# Editing a nanobody against a helix-turn-helix regulator

The starting design is a nanobody that sits against two helices and their adjoining loops on a helix-turn-helix transcriptional regulator from Burkholderiaceae. Structures and changes in binding alike come from a computer's assessment of predicted interfaces, not from measurement.

Target: MNSNDDDALGALEMRMRAIVAENIRAARARRALSQDEMAELAGVHRNYLGSIEREQRNISIESLCKLALALGCEPFELLQTDFTPRRQ

Starting nanobody: QVQLVESGGGLVQAGGSLRLSCVVSGSFNVIVIMGWYRQAPGKQRELVAAITARGNLNYVDSVKGRFTISKDNAKKTVYLQMNSLKPEDTADYFCNLIVYGGRPLDVWGQGTQVTVSS

Backbone model:
């Protein structure tokens, strides 16, 4: 059924937007950066970063890489769930 | 392996000046972002100054006109020139670099204390 397929896609998109937003917010907070500061250091527009963190926009690969580089992490880390094996 | 060695902190009278230095060693291709952060007792860490590889500068409002971040590529050193120091500048100052050499690396110094007496 088309509505069930659309619901599944929508739910998955919402989940991924939330994961990316949460990871970017957390990584930015750990560096004590405001959204304006993060956007400037990464070379992305303020409104774009704000929209990503409000879960209102899909992130492009280019922007994902810009943010990851400015945060000093791999781009894939911003796509991971916060499910990291416990470490020593 | 990339390491940062900070120096230049200390006790200084209000109105005085200090220059913080951050020497970078190890293997990497490019410094992406160079920055100084500070943390005063009981407060959150905050960005003080940063410079990107493209030359974009960022300063927290309270230090604009008084502090200058700069670099010496030959010596692999990042500086923070702090003039007209005020007691509210008292904090631990941390050098932070984002470097790239096959993957991004986020590198922090151990900090240097700046104490400004009134």

Numbering is sequential along each chain. The nanobody's Ile33 (CDR1) and Thr52 (CDR2) meet the target's Leu41, while Asn58 (CDR2) hydrogen-bonds to target Glu40. Framework Tyr37 and CDR3's Asn96 and Asp106 converge on target Arg31, and CDR3's Ile98 and Pro104 lie against the target loop at Gly72. Each step edits the working design, the best so far.

## p.Thr52Ile/p.Ala53Gly

In CDR2, Thr52 rests on target Leu41, and Ala53 has no steady contact. What follows when they become isoleucine and glycine?

Predicted binding is stronger, and this becomes the working design. Ile52 covers target Glu40 as well as Leu41, plausibly burying more nonpolar surface, while Gly53 makes no lasting contact. Nanobody Asp106 also gains a backbone hydrogen bond with target Gln88.

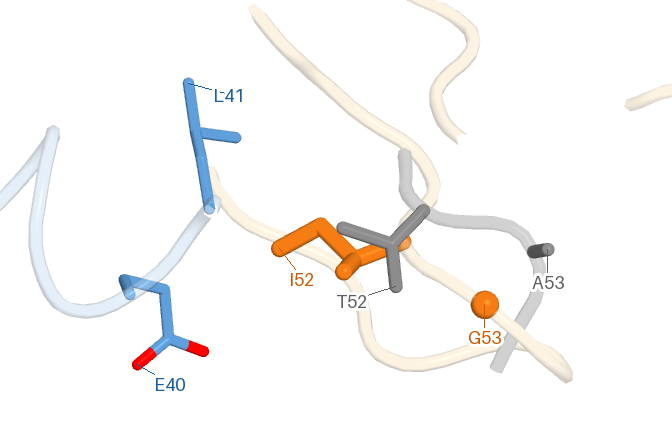
Edits p.Thr52Ile/p.Ala53Gly near target Glu40 and Leu41, with old side chains gray, new ones orange and target residues blue. Only one of the repeated predictions is pictured each time, with dashes for its possible hydrogen bonds; the description keeps to bonds found in a majority of the models.

## p.Ile33Val/p.Ile52Glu

Ile33 touches the target's Leu41 and Ala70, and Ile52 its Glu40 and Leu41. How do valine and glutamate fare there?

Predicted binding is far weaker, with no reliable placement of the nanobody. Glu52 would bring negative charge beside target Glu40, and the shorter Val33 may cover less of Leu41.

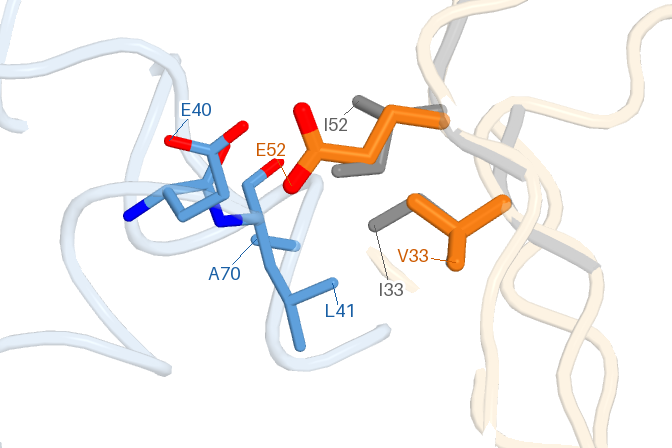
Edits p.Ile33Val/p.Ile52Glu on the earlier pose, with target Glu40, Leu41 and Ala70.

## p.Ile52Thr/p.Val99Ala

Ile52 lies on target Glu40 and Leu41, while CDR3's Val99 has no steady partner. What if threonine returns and Val99 becomes alanine?

The pair is predicted to weaken binding. Thr52 only grazes target Leu41, and Ala99 stays out of contact. Although some CDR3 contacts shift too, this suggests that isoleucine supplied the first step's gain.

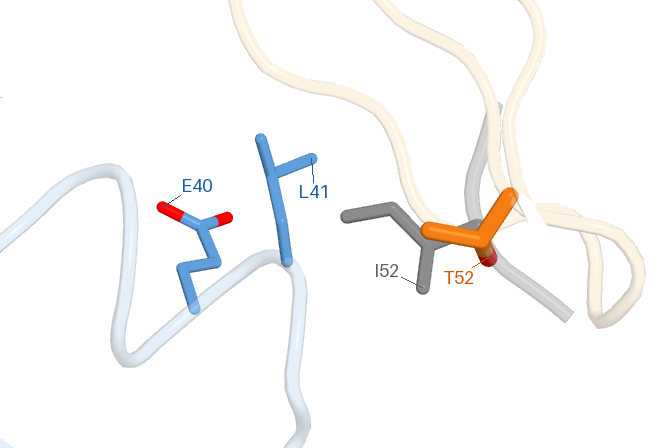
Edit p.Ile52Thr beside target Glu40 and Leu41.

## p.Ile98Gln/p.Asp106Gln

Ile98 rests on target Ala70 and Gly72. Asp106 forms a salt bridge with target Arg31 and a backbone bond with Gln88. What do two glutamines do?

They are predicted to weaken binding greatly, leaving the pose uncertain. Losing both a nonpolar contact and a charge pair is the likely cost.

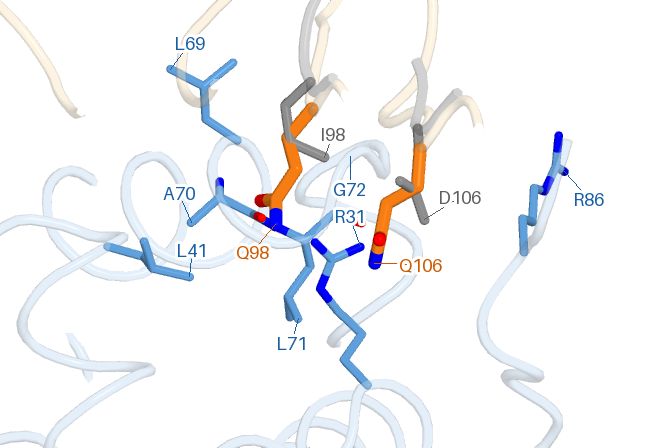
Edits p.Ile98Gln/p.Asp106Gln on the earlier pose, with target Arg31, Ala70 and Gly72.

## p.Pro104Gln/p.Asp106Trp

Pro104 lies against target Leu69, Gly72, Cys73 and Glu74, and Asp106 pairs with target Arg31. How do glutamine and tryptophan compare?

Predicted binding is much weaker, and no dependable pose emerges. Tryptophan cannot form the salt bridge, and a long polar glutamine may fit the target loop poorly.

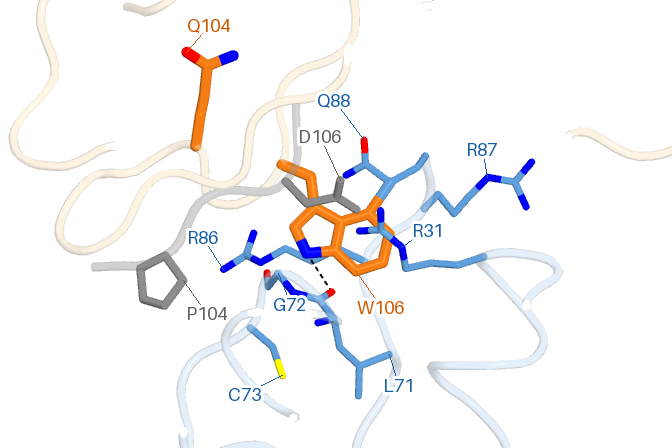
Edits p.Pro104Gln/p.Asp106Trp near target Arg31, Gly72 and Cys73.

## p.Pro104Thr/p.Leu105Met

Pro104 covers target Leu69 and the Gly72 loop, while Leu105 just brushes target Gly72 and Gln88. What happens with threonine and methionine?

Again predicted binding is far weaker, without a settled pose. Threonine's hydroxyl may be costly to bury against the loop, though methionine could share the blame.

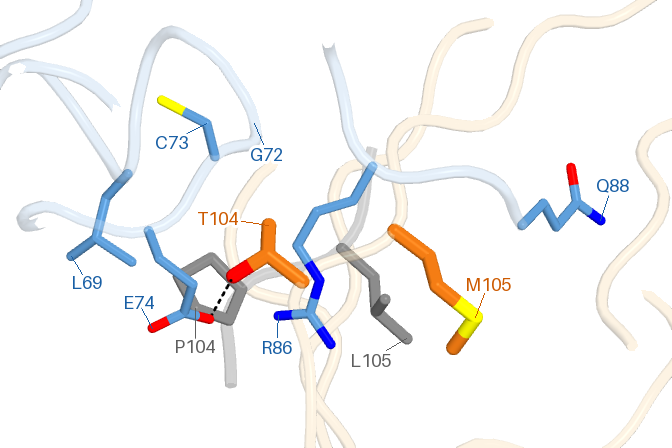
Edits p.Pro104Thr/p.Leu105Met near target Leu69, Gly72, Cys73 and Glu74.

## p.Asn56Lys/p.Pro104Val

CDR2's Asn56 has no steady contact, and Pro104 lies along target Leu69 and Gly72 through Glu74. What do lysine and valine bring?

They are predicted to strengthen binding, and both are carried forward. Lys56 forms a salt bridge with target Glu40. Val104 keeps proline's contacts and adds a backbone hydrogen bond to target Glu74, probably using the backbone NH that proline lacks. Threonine has that NH too, so valine's nonpolar surface may also matter. Either edit could drive the gain, which comes despite Asp106 losing its bond with target Gln88.

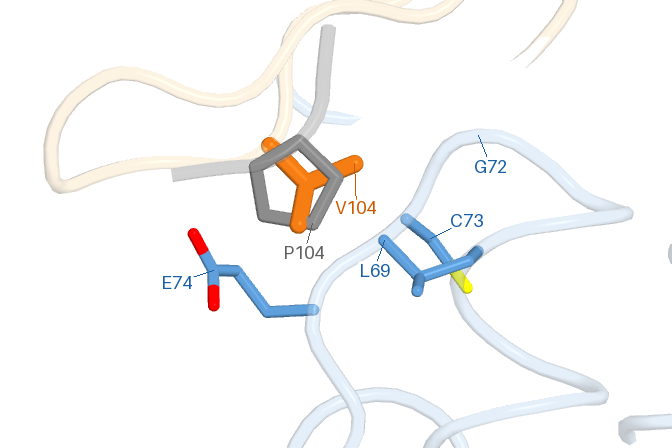
Edit p.Pro104Val against target Leu69, Gly72, Cys73 and Glu74.

## p.Ala50Tyr/p.Arg103Gln

CDR2's Ala50 grazes target Leu41, and CDR3's Arg103 grazes target Glu74. How do tyrosine and glutamine change things?

Predicted binding is weaker. Tyr50 hydrogen-bonds to target Glu40 and covers Leu41, but the nanobody's Leu47 and Ile52 lose contacts with those residues, so the ring may displace useful packing. Gln103 still skims target Glu74, without the complementary charge.

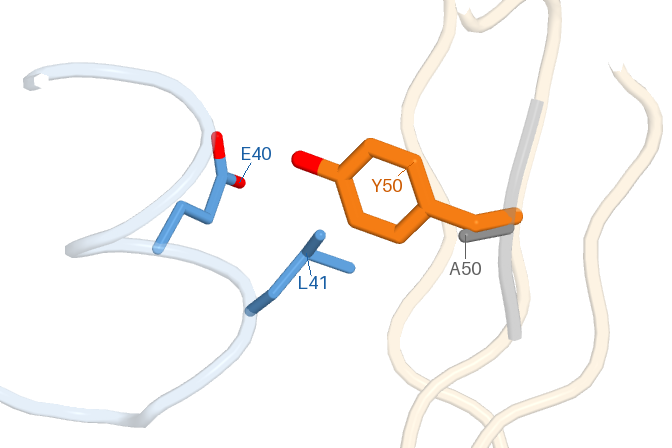
Edit p.Ala50Tyr beside target Glu40 and Leu41.

## p.Asn58Asp/p.Asp106Asn

Asn58 now rests on target Glu40, while Asp106 pairs with target Arg31 and touches Gly72. What if amide and acid trade places?

The swap is predicted to weaken binding sharply, and the pose becomes unreliable. Shapes hardly change, which points to charge: Asp58 would face an acid, and Asn106 cannot balance an arginine.

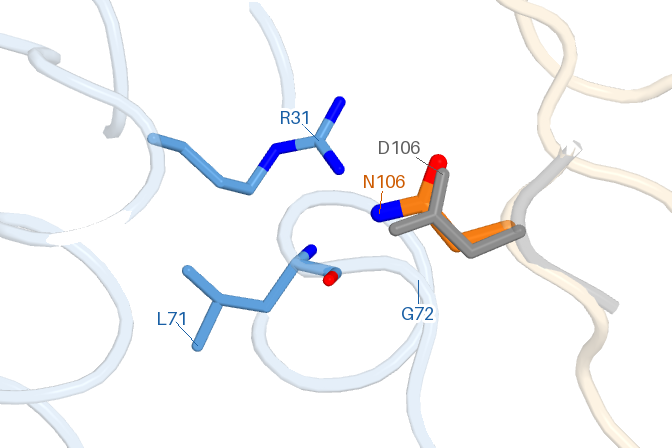
Edit p.Asp106Asn on the earlier pose, with target Arg31, Leu71 and Gly72.

## p.Asn96Gln/p.Val104Arg

Asn96 hydrogen-bonds to target Arg31, and Val104 fits against the target's Gly72 loop. What comes of glutamine and arginine?

Predicted binding is far weaker, with no convincing placement. Arginine may be too long and charged for valine's site, and glutamine's extra carbon could misalign the hydrogen bond.

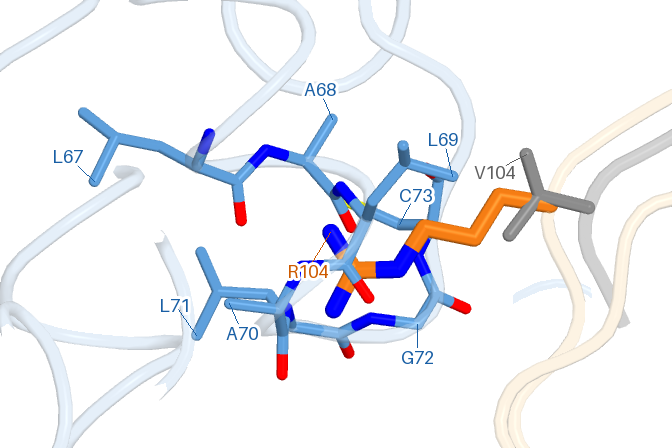
Edit p.Val104Arg on the earlier pose, with target Leu69, Gly72 and Cys73.

## p.Ile98Glu/p.Asp106Tyr

Ile98 now touches target Leu69, Ala70 and Gly72, and Asp106 pairs with target Arg31. How do glutamate and tyrosine fare?

Binding is predicted to be much weaker, and the nanobody finds no clear pose. The edits probably bury a charge against nonpolar surface while removing the one that matched the arginine.

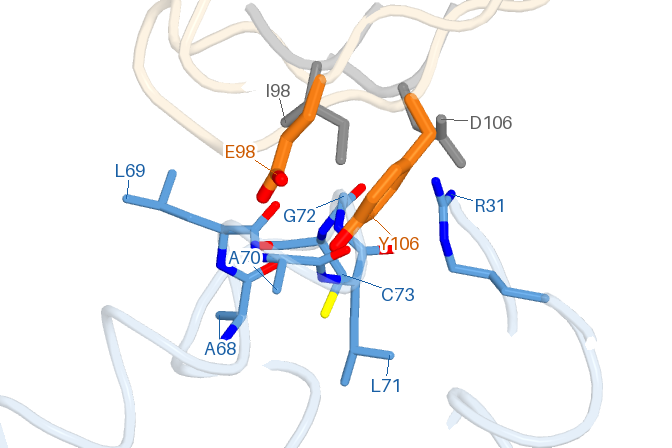
Edits p.Ile98Glu/p.Asp106Tyr on the earlier pose, with target Arg31, Leu69, Ala70 and Gly72.

## p.Asn58Tyr/p.Gly101Ser

Asn58 leans on target Glu40, and CDR3's Gly101 has no steady partner. What follows with tyrosine and serine?

Predicted binding is stronger, and both edits join the working design. Tyr58 lies on target Glu40 and hydrogen-bonds to Glu37, while Lys56 gains a bond to the Glu40 backbone. Ile98 loses target Leu69 and Ala70. Ser101 makes no lasting contact, so tyrosine is the likelier contributor, though it is not tested alone.

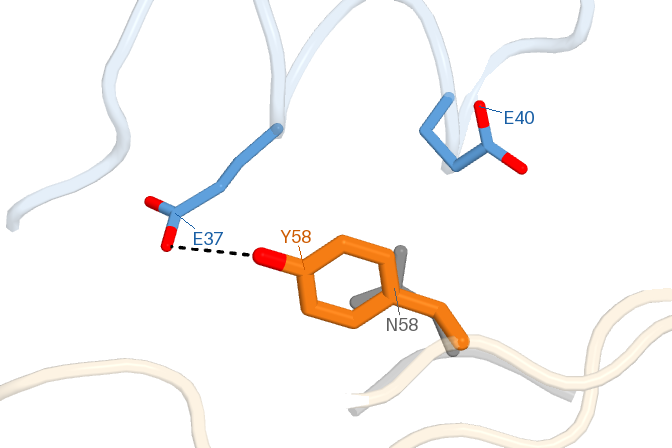
Edit p.Asn58Tyr beside target Glu37 and Glu40.

## p.Ile33Thr/p.Asp106Gly

Ile33 spans target Leu41 and Ala70, and Asp106 meets target Arg31 and Gly72. What do the smaller threonine and glycine do?

They are predicted to weaken binding greatly. Thr33 has no steady contact, and Gly106 merely brushes target Gly72. Ile98 regains target Leu69 and Ala70, apparently too little to offset the lost packing and salt bridge.

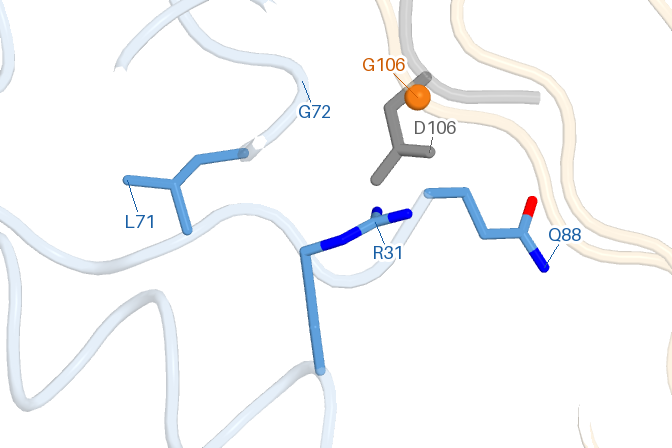
Edit p.Asp106Gly near target Arg31 and Gly72.

## p.Ile33Leu/p.Asp106Lys

Ile33 sits on target Leu41 and Ala70, and Asp106 faces target Arg31. What if they become leucine and lysine?

Predicted binding is far weaker, and the pose is in doubt. Lysine would likely repel the arginine, which masks whether leucine's different branching is tolerated.

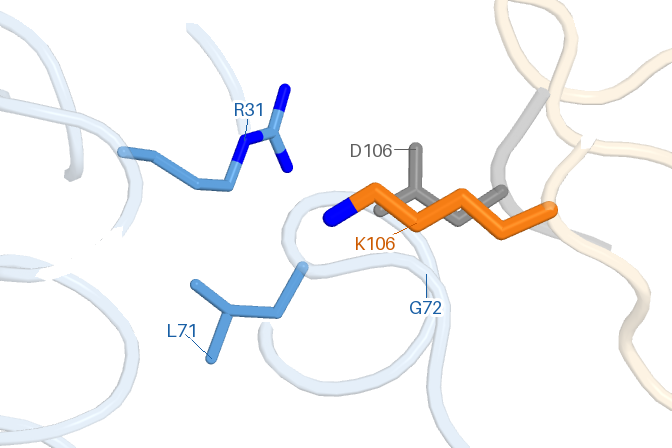
Edit p.Asp106Lys near target Arg31, Leu71 and Gly72.

## p.Tyr58Gln/p.Arg103Ser

Tyr58 bonds to target Glu37 and covers Glu40, while Arg103 skims target Glu74. How do glutamine and serine compare?

This pair is predicted to weaken binding. Gln58 bonds to the backbone of target Glu37 and touches Glu40 and Leu41, but Lys56 loses its salt bridge and hydrogen bond to Glu40. The ring may help position that lysine. Ser103 still skims target Glu74, and its lost charge could also count.

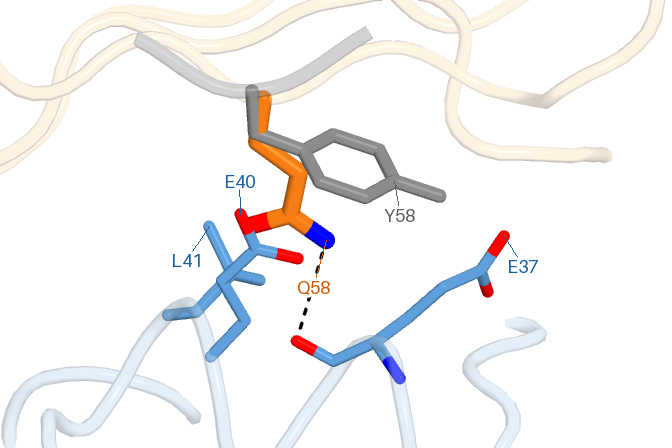
Edit p.Tyr58Gln beside target Glu37, Glu40 and Leu41.

## p.Ile33Gln/p.Tyr58Leu

Ile33 covers target Leu41 and Ala70, and Tyr58 engages target Glu37 and Glu40. What happens with glutamine and leucine?

Predicted binding is weaker. Gln33 only grazes target Arg31, Leu41 and Ala70. Leu58 rests on target Glu40 and Leu41 without bonding to Glu37, and Lys56 loses its bond to the Glu40 backbone. Both sites probably contribute.

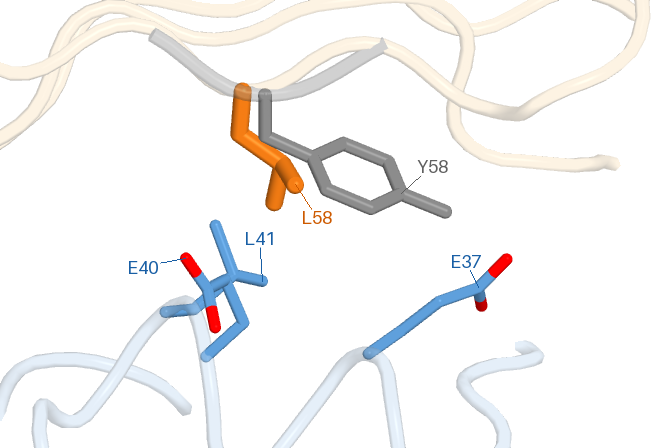
Edit p.Tyr58Leu beside target Glu37, Glu40 and Leu41.

## p.Val32Leu/p.Ile33Val

In CDR1, Val32 touches target Leu69, and Ile33 touches target Leu41 and Ala70. What if one grows and the other shrinks?

Binding is predicted to be much weaker. Leu32 keeps its contact, but Val33 loses target Ala70 and scarcely reaches Leu41, although Ile98 picks up Leu69 and Ala70. Poorer packing at position 33 is a plausible cause, but the contacts do not explain why the loss exceeds that of the glutamine variant.

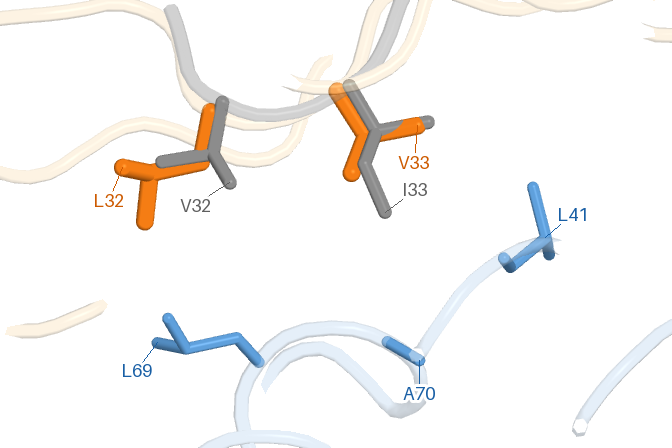
Edits p.Val32Leu/p.Ile33Val near target Leu41, Leu69 and Ala70.

## p.Ile98Asp/p.Asp106Glu

Ile98 rests on target Gly72, and Asp106 pairs with target Arg31. What comes of aspartate and glutamate?

Predicted binding is far weaker, with no trustworthy pose. Glu106 keeps the charge but may be too long, while Asp98 puts an acid into a nonpolar contact. Either could be responsible.

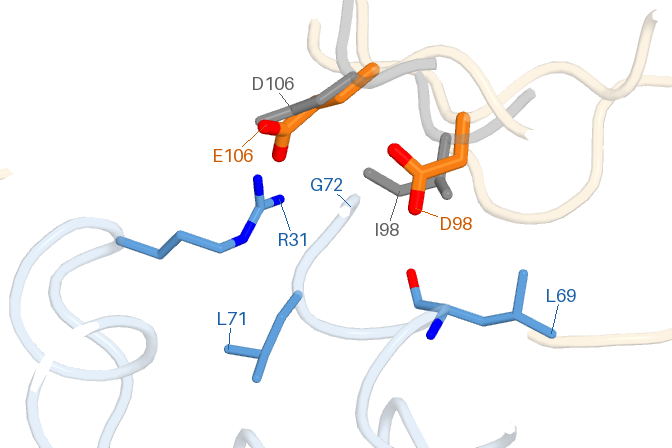
Edits p.Ile98Asp/p.Asp106Glu on the earlier pose, with target Arg31, Leu69 and Gly72.

## p.Tyr58Trp/p.Val104Ile

Tyr58 engages target Glu37 and Glu40, and Val104 lies along target Leu69 and the Gly72 loop. How do the larger tryptophan and isoleucine fare?

Predicted binding is about the same, so the working design stays. Trp58 covers both target glutamates without tyrosine's hydrogen bond, and Ile104 retains all of valine's contacts. An aromatic ring and a branched nonpolar side chain seem to be what these sites need.

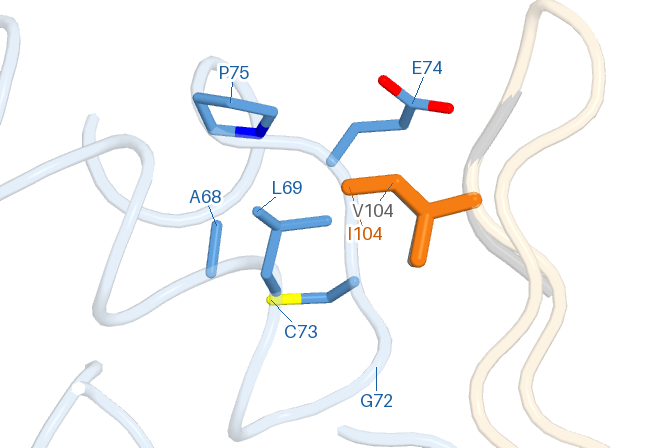
Edit p.Val104Ile against target Leu69, Gly72, Cys73 and Glu74.

## The resulting design

The best design carries p.Thr52Ile/p.Ala53Gly/p.Asn56Lys/p.Asn58Tyr/p.Gly101Ser/p.Pro104Val. Its predicted binding is far stronger than the starting design's, and the modelled interface is moderately confident.

Final nanobody: QVQLVESGGGLVQAGGSLRLSCVVSGSFNVIVIMGWYRQAPGKQRELVAAIIGRGKLYYVDSVKGRFTISKDNAKKTVYLQMNSLKPEDTADYFCNLIVYSGRVLDVWGQGTQVTVSS

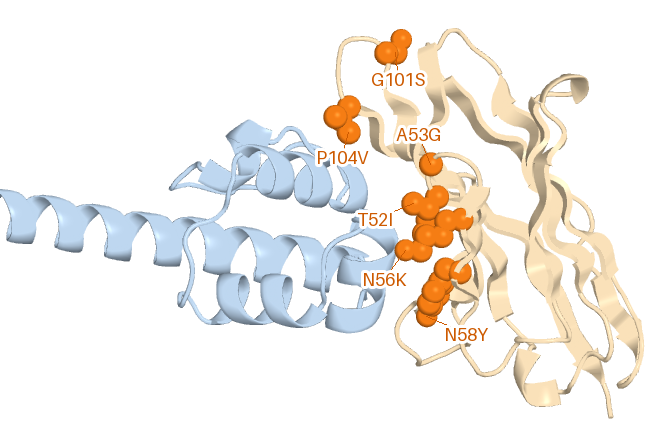
The final complex, with the target pale blue, the nanobody pale orange and side chains that differ from the start as orange spheres.

## What this target wants

The predictions favor an aspartate at nanobody position 106, facing target Arg31 and supported by the nanobody's Tyr37 and Asn96. Around target Leu41, Leu69, Ala70 and the Gly72 loop, they favor branched nonpolar side chains: isoleucine at nanobody positions 33, 52 and 98, and valine or isoleucine at 104, whose backbone can bond to target Glu74. Beside target Glu37 and Glu40, they favor lysine at nanobody position 56 and an aromatic ring at 58.

On the nanobody, they argue against acids at 52 or 58, polar or charged side chains at 98 or 104, a bulky ring at 50, and replacing Ile33 or Asp106. Because every step pairs two edits, these preferences are inferences, best supported where several variants agree.